Q: A glutamine on a helix of Enterocin A Immunity, from Streptococcus suis, is hydrogen-bonded by both chains of a starting antibody Fv. What surrounds it?

The target sequence is MKKANRKEFYSHLSALYQLSPEVISPVLREKLVEFAQKLDHSDNLYMLASQLSVYVNRELLEQAGKAPKELLDLASYIQELQVSHSRYMARLDNL

The starting Fv is VH: QVQLQESGPGLVKPSETLSLTCTVSGFSIDDSFLHWVRQAPGKGLEWLGVIFKETITYYNTPFTSRLTISVDTSKNQFSLKLSSVTAADTAVYYCARQRRGALAHWGQGTLVTVSS VL: EIVLTQSPDFQSVTPKEKVTITCRASQSVSSYLHWYQQKPDQSPKLLIKHASTLASGIPSRFSGSGSGTDFTLTINSLEAEDAATYYCQQSNRALQTFGQGTKLEIK

A: All structures and binding outcomes here are computed, not measured. With each chain numbered sequentially, that glutamine is target Gln37. Glu30, Val33, Lys38 and Asp40 share its helical stretch, His41 follows in a loop, and Tyr10, Ser14, Tyr17 and Gln18 form another helical patch.

Q: What happens with heavy-chain F33L and R100N plus light-chain N92A?

A: Heavy-chain Phe33 rests against target Tyr10, Ala36 and Gln37, and heavy-chain Arg100 hydrogen-bonds to target Asp40 and His41. Light-chain Asn92 bonds to target Lys38. The design comes out far behind in the prediction, with no reliable pose. Losing the aromatic ring may hurt, but its effect is not isolated.

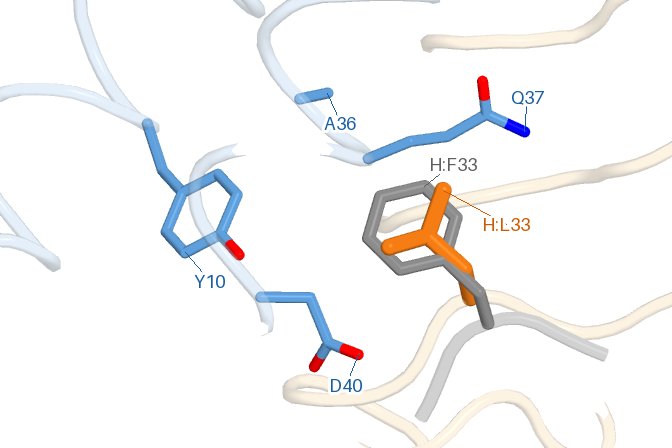
Heavy-chain F33L is shown with the old side chain gray, the new one orange, and target Tyr10, Ala36, Gln37 and Asp40 blue. Each close-up shows one of several predicted models, with close polar atoms joined by dashes; the text goes by what most predictions agree on, which may be fewer bonds.

Q: And heavy-chain I56F and R99Y with light-chain N92I?

A: Heavy-chain Ile56 lies against target Tyr17 and Val33, heavy-chain Arg99 grazes target Asp40, and light-chain Asn92 holds target Lys38. Predicted binding is reduced. The placement is uncertain, so crowding by the larger phenylalanine is only a guess.

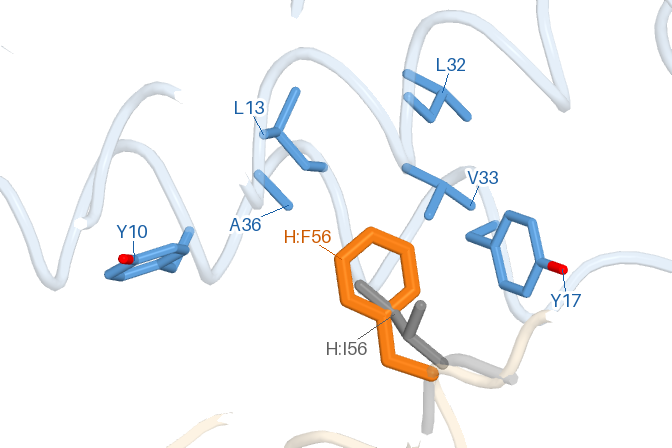
Heavy-chain I56F appears with target residues including Tyr17 and Val33.

Q: How about heavy-chain R100N with light-chain R93S and Q96Y?

A: Heavy-chain Arg100 bonds to target Asp40 and His41. Light-chain Arg93 sits near the like charge of target Lys31, and light-chain Gln96 bonds to target Gln37. The combination is predicted to be roughly neutral, so the start remains the incumbent. The asparagine keeps the backbone bond to Asp40, the tyrosine bonds to Gln37, and the serine removes the charge. Heavy-chain Gly101 loses its bond to Asp40, so gains and losses may cancel.

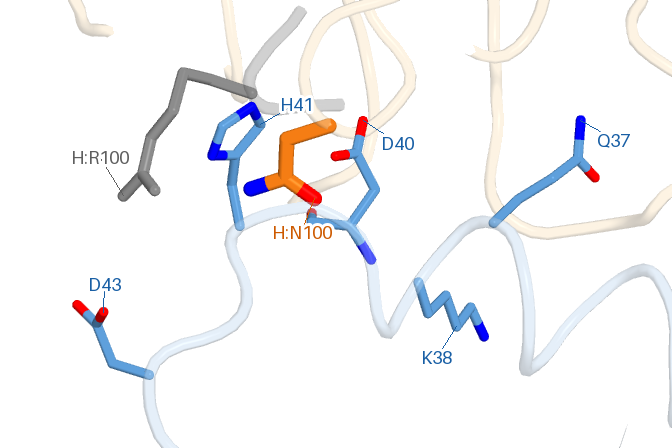
Heavy-chain R100N is drawn with target residues including Asp40 and His41.

Q: What do heavy-chain G101S and light-chain T53E and Q96N do?

A: Heavy-chain Gly101 makes a backbone bond to target Asp40, light-chain Thr53 has no lasting contact, and light-chain Gln96 bonds to target Gln37. Predicted binding is essentially unchanged, and the incumbent stays. The new residues only brush the target, but light-chain Ala94 gains a backbone bond to target Glu30, which may compensate.

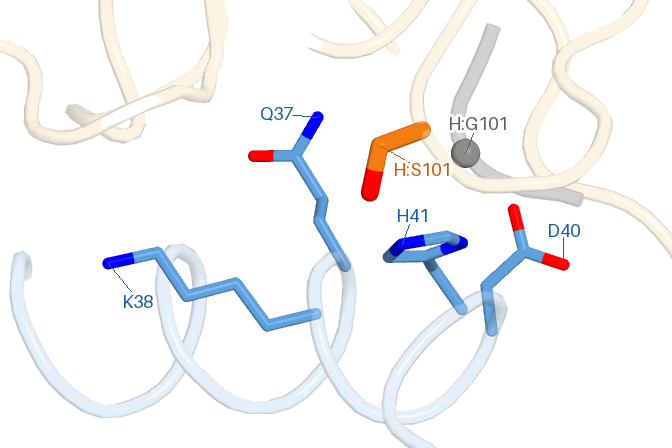
Heavy-chain G101S is shown with target Gln37, Lys38, Asp40 and His41.

Q: What about heavy-chain T55G and Q98R with light-chain N92D?

A: Heavy-chain Thr55 touches target Gln18, heavy-chain Gln98 bonds to target Gln37, and light-chain Asn92 bonds to target Lys38. This design is strongly disfavored by the calculation. No dependable complex emerges, so contacts cannot explain why.

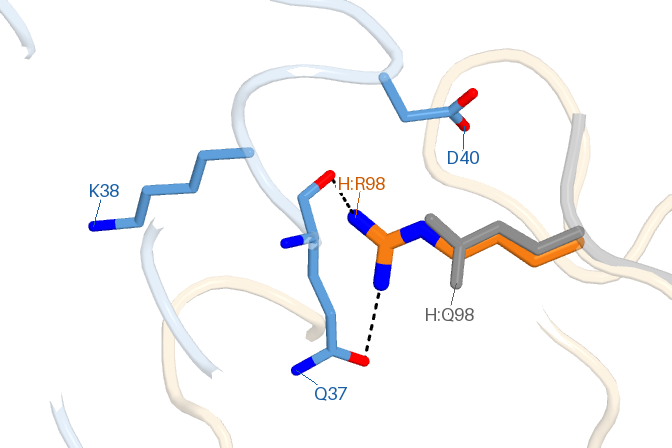
Heavy-chain Q98R appears with target Gln37, Lys38 and Asp40.

Q: And heavy-chain F52Y and G101A with light-chain A94V?

A: Heavy-chain Phe52 meets target Tyr10, heavy-chain Gly101 bonds to target Asp40, and light-chain Ala94 sits against target Val33. The design is expected to be a much weaker binder, and its pose is unresolved. Each mutation adds bulk at a contact, so crowding is plausible.

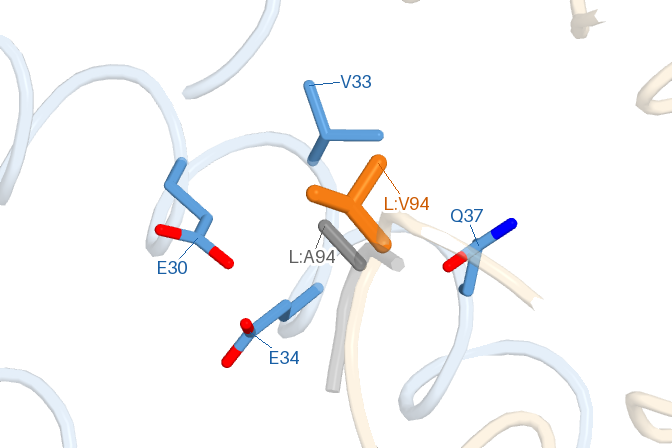
Light-chain A94V is drawn with target Glu30, Val33, Glu34 and Gln37.

Q: What does heavy-chain Q98R do alone?

A: The original glutamine hydrogen-bonds to target Gln37. The design comes out ahead in the prediction and becomes the incumbent. Arginine lies along Gln37, bonds to its backbone and forms a salt bridge with target Asp40, while light-chain Ala94 gains a backbone bond to target Glu30. A long, positive side chain probably suits this spot because it reaches the acid. Its earlier poor showing therefore seems to depend on the accompanying mutations.

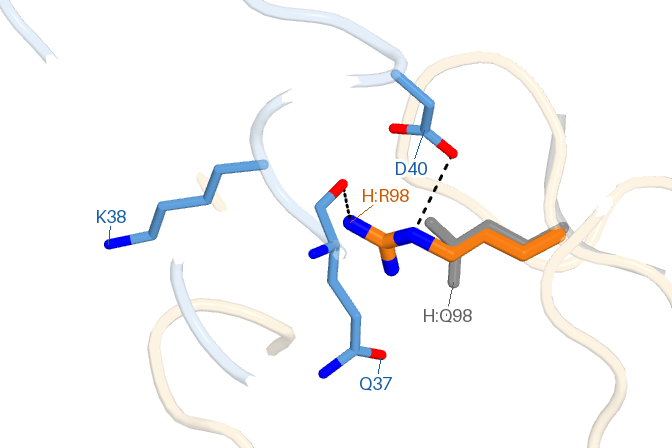
Heavy-chain Q98R is shown beside target Gln37, Lys38 and Asp40.

Q: From there, what about heavy-chain F33I and R100G with light-chain N92H and A94K?

A: Heavy-chain Phe33 covers target Tyr10, Ala36 and Gln37, while heavy-chain Arg100 now only skims target Asp40 and His41. Light-chain Asn92 bonds to target Lys38, and light-chain Ala94 meets target Glu30 and Val33. Predicted binding is greatly reduced, with no trustworthy pose. The lost ring or the long lysine could be responsible.

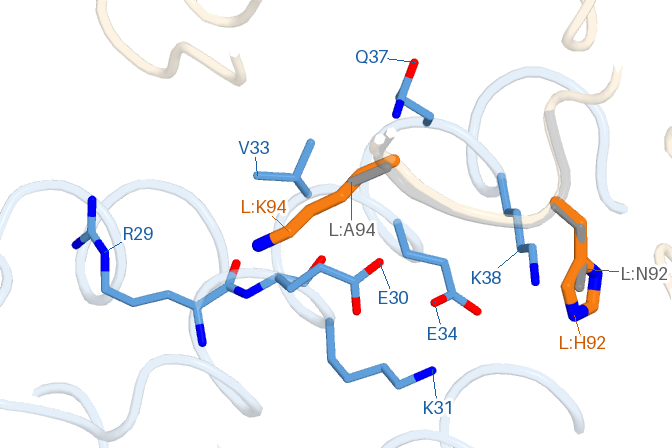
Light-chain N92H and A94K are laid onto the earlier design's pose, with target residues including Glu30, Val33 and Lys38.

Q: How do heavy-chain H35Y and R99G with light-chain Y32E fare?

A: Heavy-chain His35 grazes target Gln37, heavy-chain Arg99 has no stable contact, and light-chain Tyr32 leans on target Lys38. The set is predicted to be beneficial and is carried forward. Heavy-chain Tyr35 now bonds to Gln37, light-chain Glu32 bonds to target His41, and the glycine makes no steady contact. These gains may outweigh the bonds lost from heavy-chain Thr55 to target Ser14 and from light-chain His50 to His41, though no single mutation can take the credit.

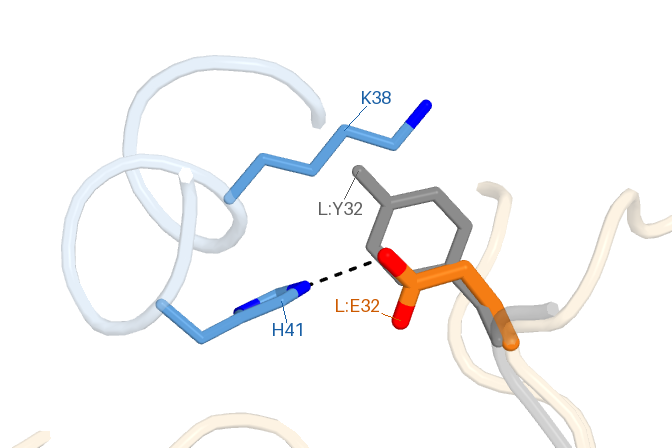
Light-chain Y32E appears with target Lys38 and His41.

Q: And heavy-chain Y35H and E54S with light-chain E32Y and Q96H?

A: Heavy-chain Tyr35 and light-chain Glu32 make the bonds just described. Heavy-chain Glu54 brushes target Gln18, and light-chain Gln96 brushes target Gln37. The design falls far behind in the prediction and has no settled pose. That fits a role for those bonds, although the other mutations may contribute.

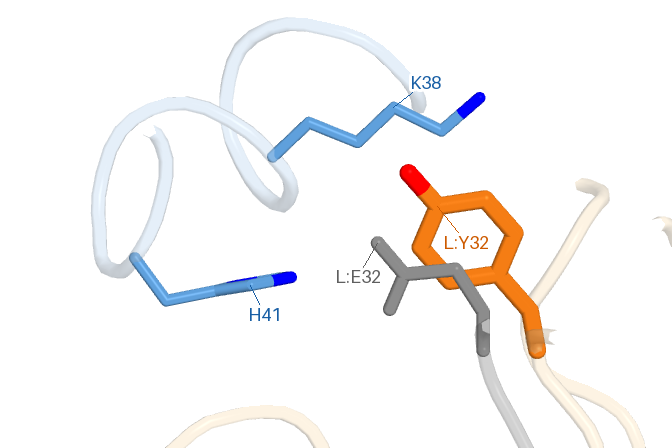
Light-chain E32Y is drawn with target Lys38 and His41.

Q: What about heavy-chain F33T and R100K with light-chain Q96A?

A: Heavy-chain Phe33 still contacts target Tyr10, Ala36 and Gln37, heavy-chain Arg100 rests on target His41, and light-chain Gln96 skims Gln37. The mutations are predicted to be strongly deleterious, and the placement is unreliable. Again the missing ring is a suspect, though it never changes alone.

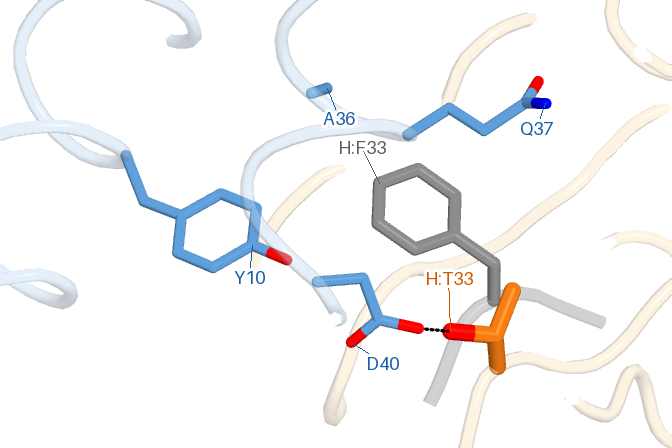
Heavy-chain F33T is shown with target Tyr10, Ala36, Gln37 and Asp40.

Q: What follows from heavy-chain T55W and Y58W with light-chain H50T?

A: Heavy-chain Thr55 contacts target Ser14 and Gln18, heavy-chain Tyr58 contacts target Glu30 and Val33, and light-chain His50 meets target His41. The calculation heavily disfavors this design. The tryptophans spread onto target Leu13, Tyr17 and Arg29, while the threonine hardly reaches His41. The contacts do not explain so large a drop, and covering more surface evidently guarantees nothing.

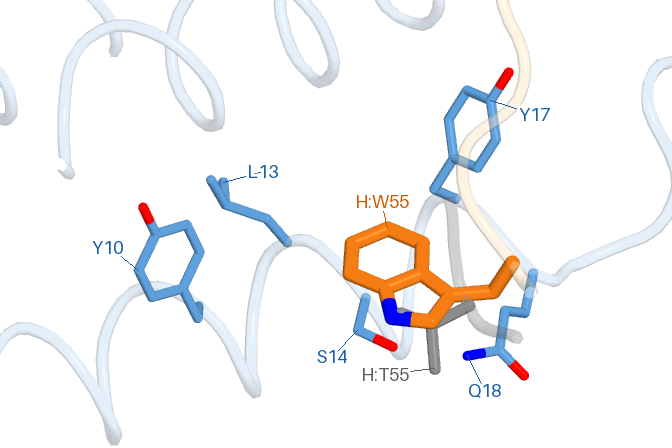
Heavy-chain T55W appears with target Tyr10, Leu13, Ser14, Tyr17 and Gln18.

Q: And heavy-chain K53H by itself?

A: The lysine has no persistent target contact. The design is expected to be a weaker binder than the incumbent. Histidine just reaches target Ser14, heavy-chain Ile56 gains contact with that serine, and light-chain Gln96 bonds to target Gln37. None of this accounts for the loss.

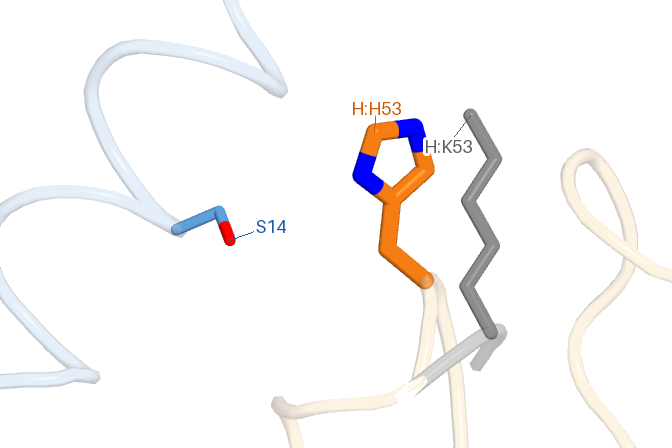
Heavy-chain K53H is drawn with target Ser14.

Q: What about heavy-chain K53H, E54D and T55G with light-chain N92D?

A: In the heavy chain, Lys53 has no steady partner, Glu54 grazes target Gln18, and Thr55 rests on target Ser14 and Gln18. Light-chain Asn92 bonds to target Lys38. Predicted binding is greatly improved, making this the incumbent.

Heavy-chain His53 and Asp54 both settle against target Tyr10, and the aspartate hydrogen-bonds to Tyr10 and Ser14. Light-chain Asp92 keeps the backbone bond to Lys38 and adds a salt bridge. Heavy-chain Gly55 has no lasting contact, but its flexibility may let the loop refit. K53H, T55G and N92D all appear in disfavored designs too, so the benefit probably depends on context, and E54D is never isolated.

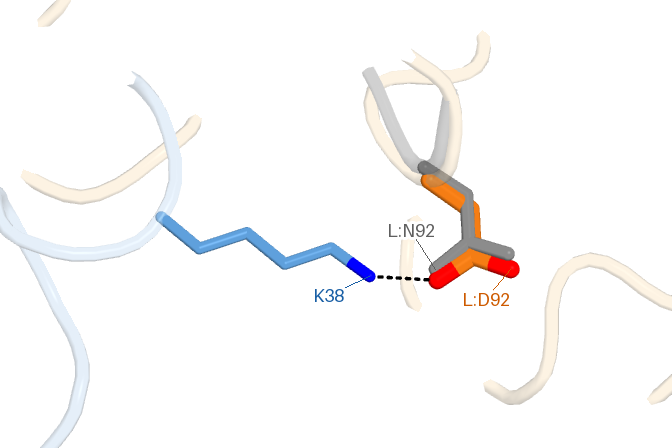
Light-chain N92D is shown with target Lys38.

Q: What does light-chain A94Q do?

A: The alanine now nestles against target Val33 and Glu34, with a backbone bond to target Gln37. The design comes out far behind in the prediction, without a credible pose. Glutamine is probably too large, which also fits the designs carrying valine or lysine here.

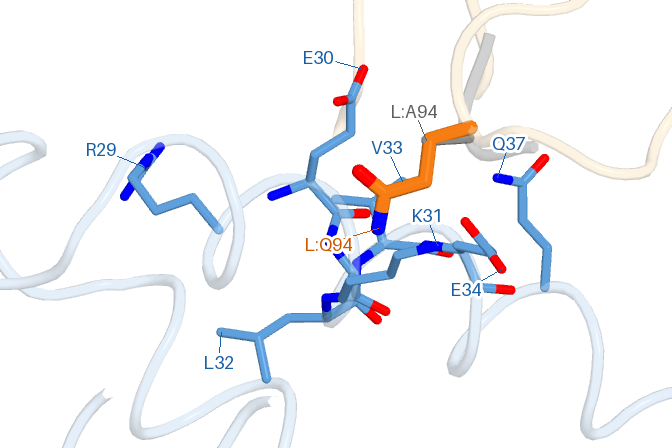
Light-chain A94Q is laid onto the earlier design's pose, with target residues including Val33, Glu34 and Gln37.

Q: Which design is best overall?

A: It carries heavy-chain H35Y, K53H, E54D, T55G, Q98R and R99G with light-chain Y32E and N92D. It is expected to be a much stronger binder than the start, and its interface is modelled with confidence.

Its sequence is VH: QVQLQESGPGLVKPSETLSLTCTVSGFSIDDSFLYWVRQAPGKGLEWLGVIFHDGITYYNTPFTSRLTISVDTSKNQFSLKLSSVTAADTAVYYCARRGRGALAHWGQGTLVTVSS VL: EIVLTQSPDFQSVTPKEKVTITCRASQSVSSELHWYQQKPDQSPKLLIKHASTLASGIPSRFSGSGSGTDFTLTINSLEAEDAATYYCQQSDRALQTFGQGTKLEIK

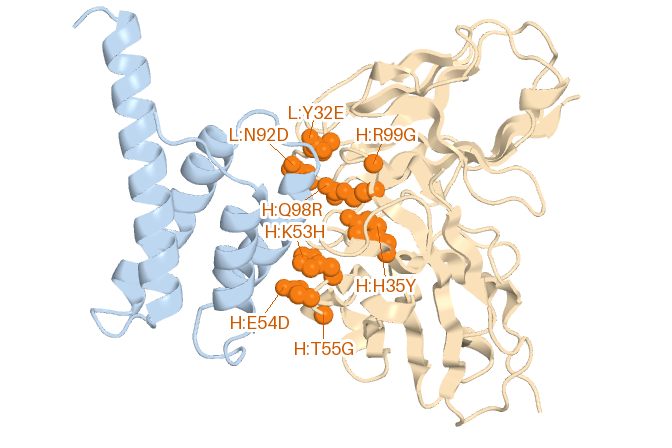
The whole final complex shows the target in pale blue and the binder in pale orange, with side chains that differ from the start as orange spheres.

Q: So what does this target want from a binder?

A: The predictions favor hydrogen-bonding partners around target Gln37, here heavy-chain Tyr35 and Arg98 and light-chain Gln96. They also favor complementary charges: heavy-chain Arg98 against target Asp40, the only gain isolated to one mutation, along with light-chain Asp92 against target Lys38 and heavy-chain Arg100 against target Asp43. Light-chain Glu32 gives target His41 a polar partner.

Around target Tyr10, the favored arrangement has rings at heavy-chain 52 and 53, a short acid at 54 and glycine at 55. Heavy-chain Ile56 lies against target Tyr17, and heavy-chain Tyr58 against target Glu30 and Val33.

The predictions argue most directly against enlarging light-chain Ala94. Less certainly, they disfavor replacing heavy-chain Phe33, which ends up against target Gln37 and Asp40, or putting tryptophans at heavy-chain 55 and 58.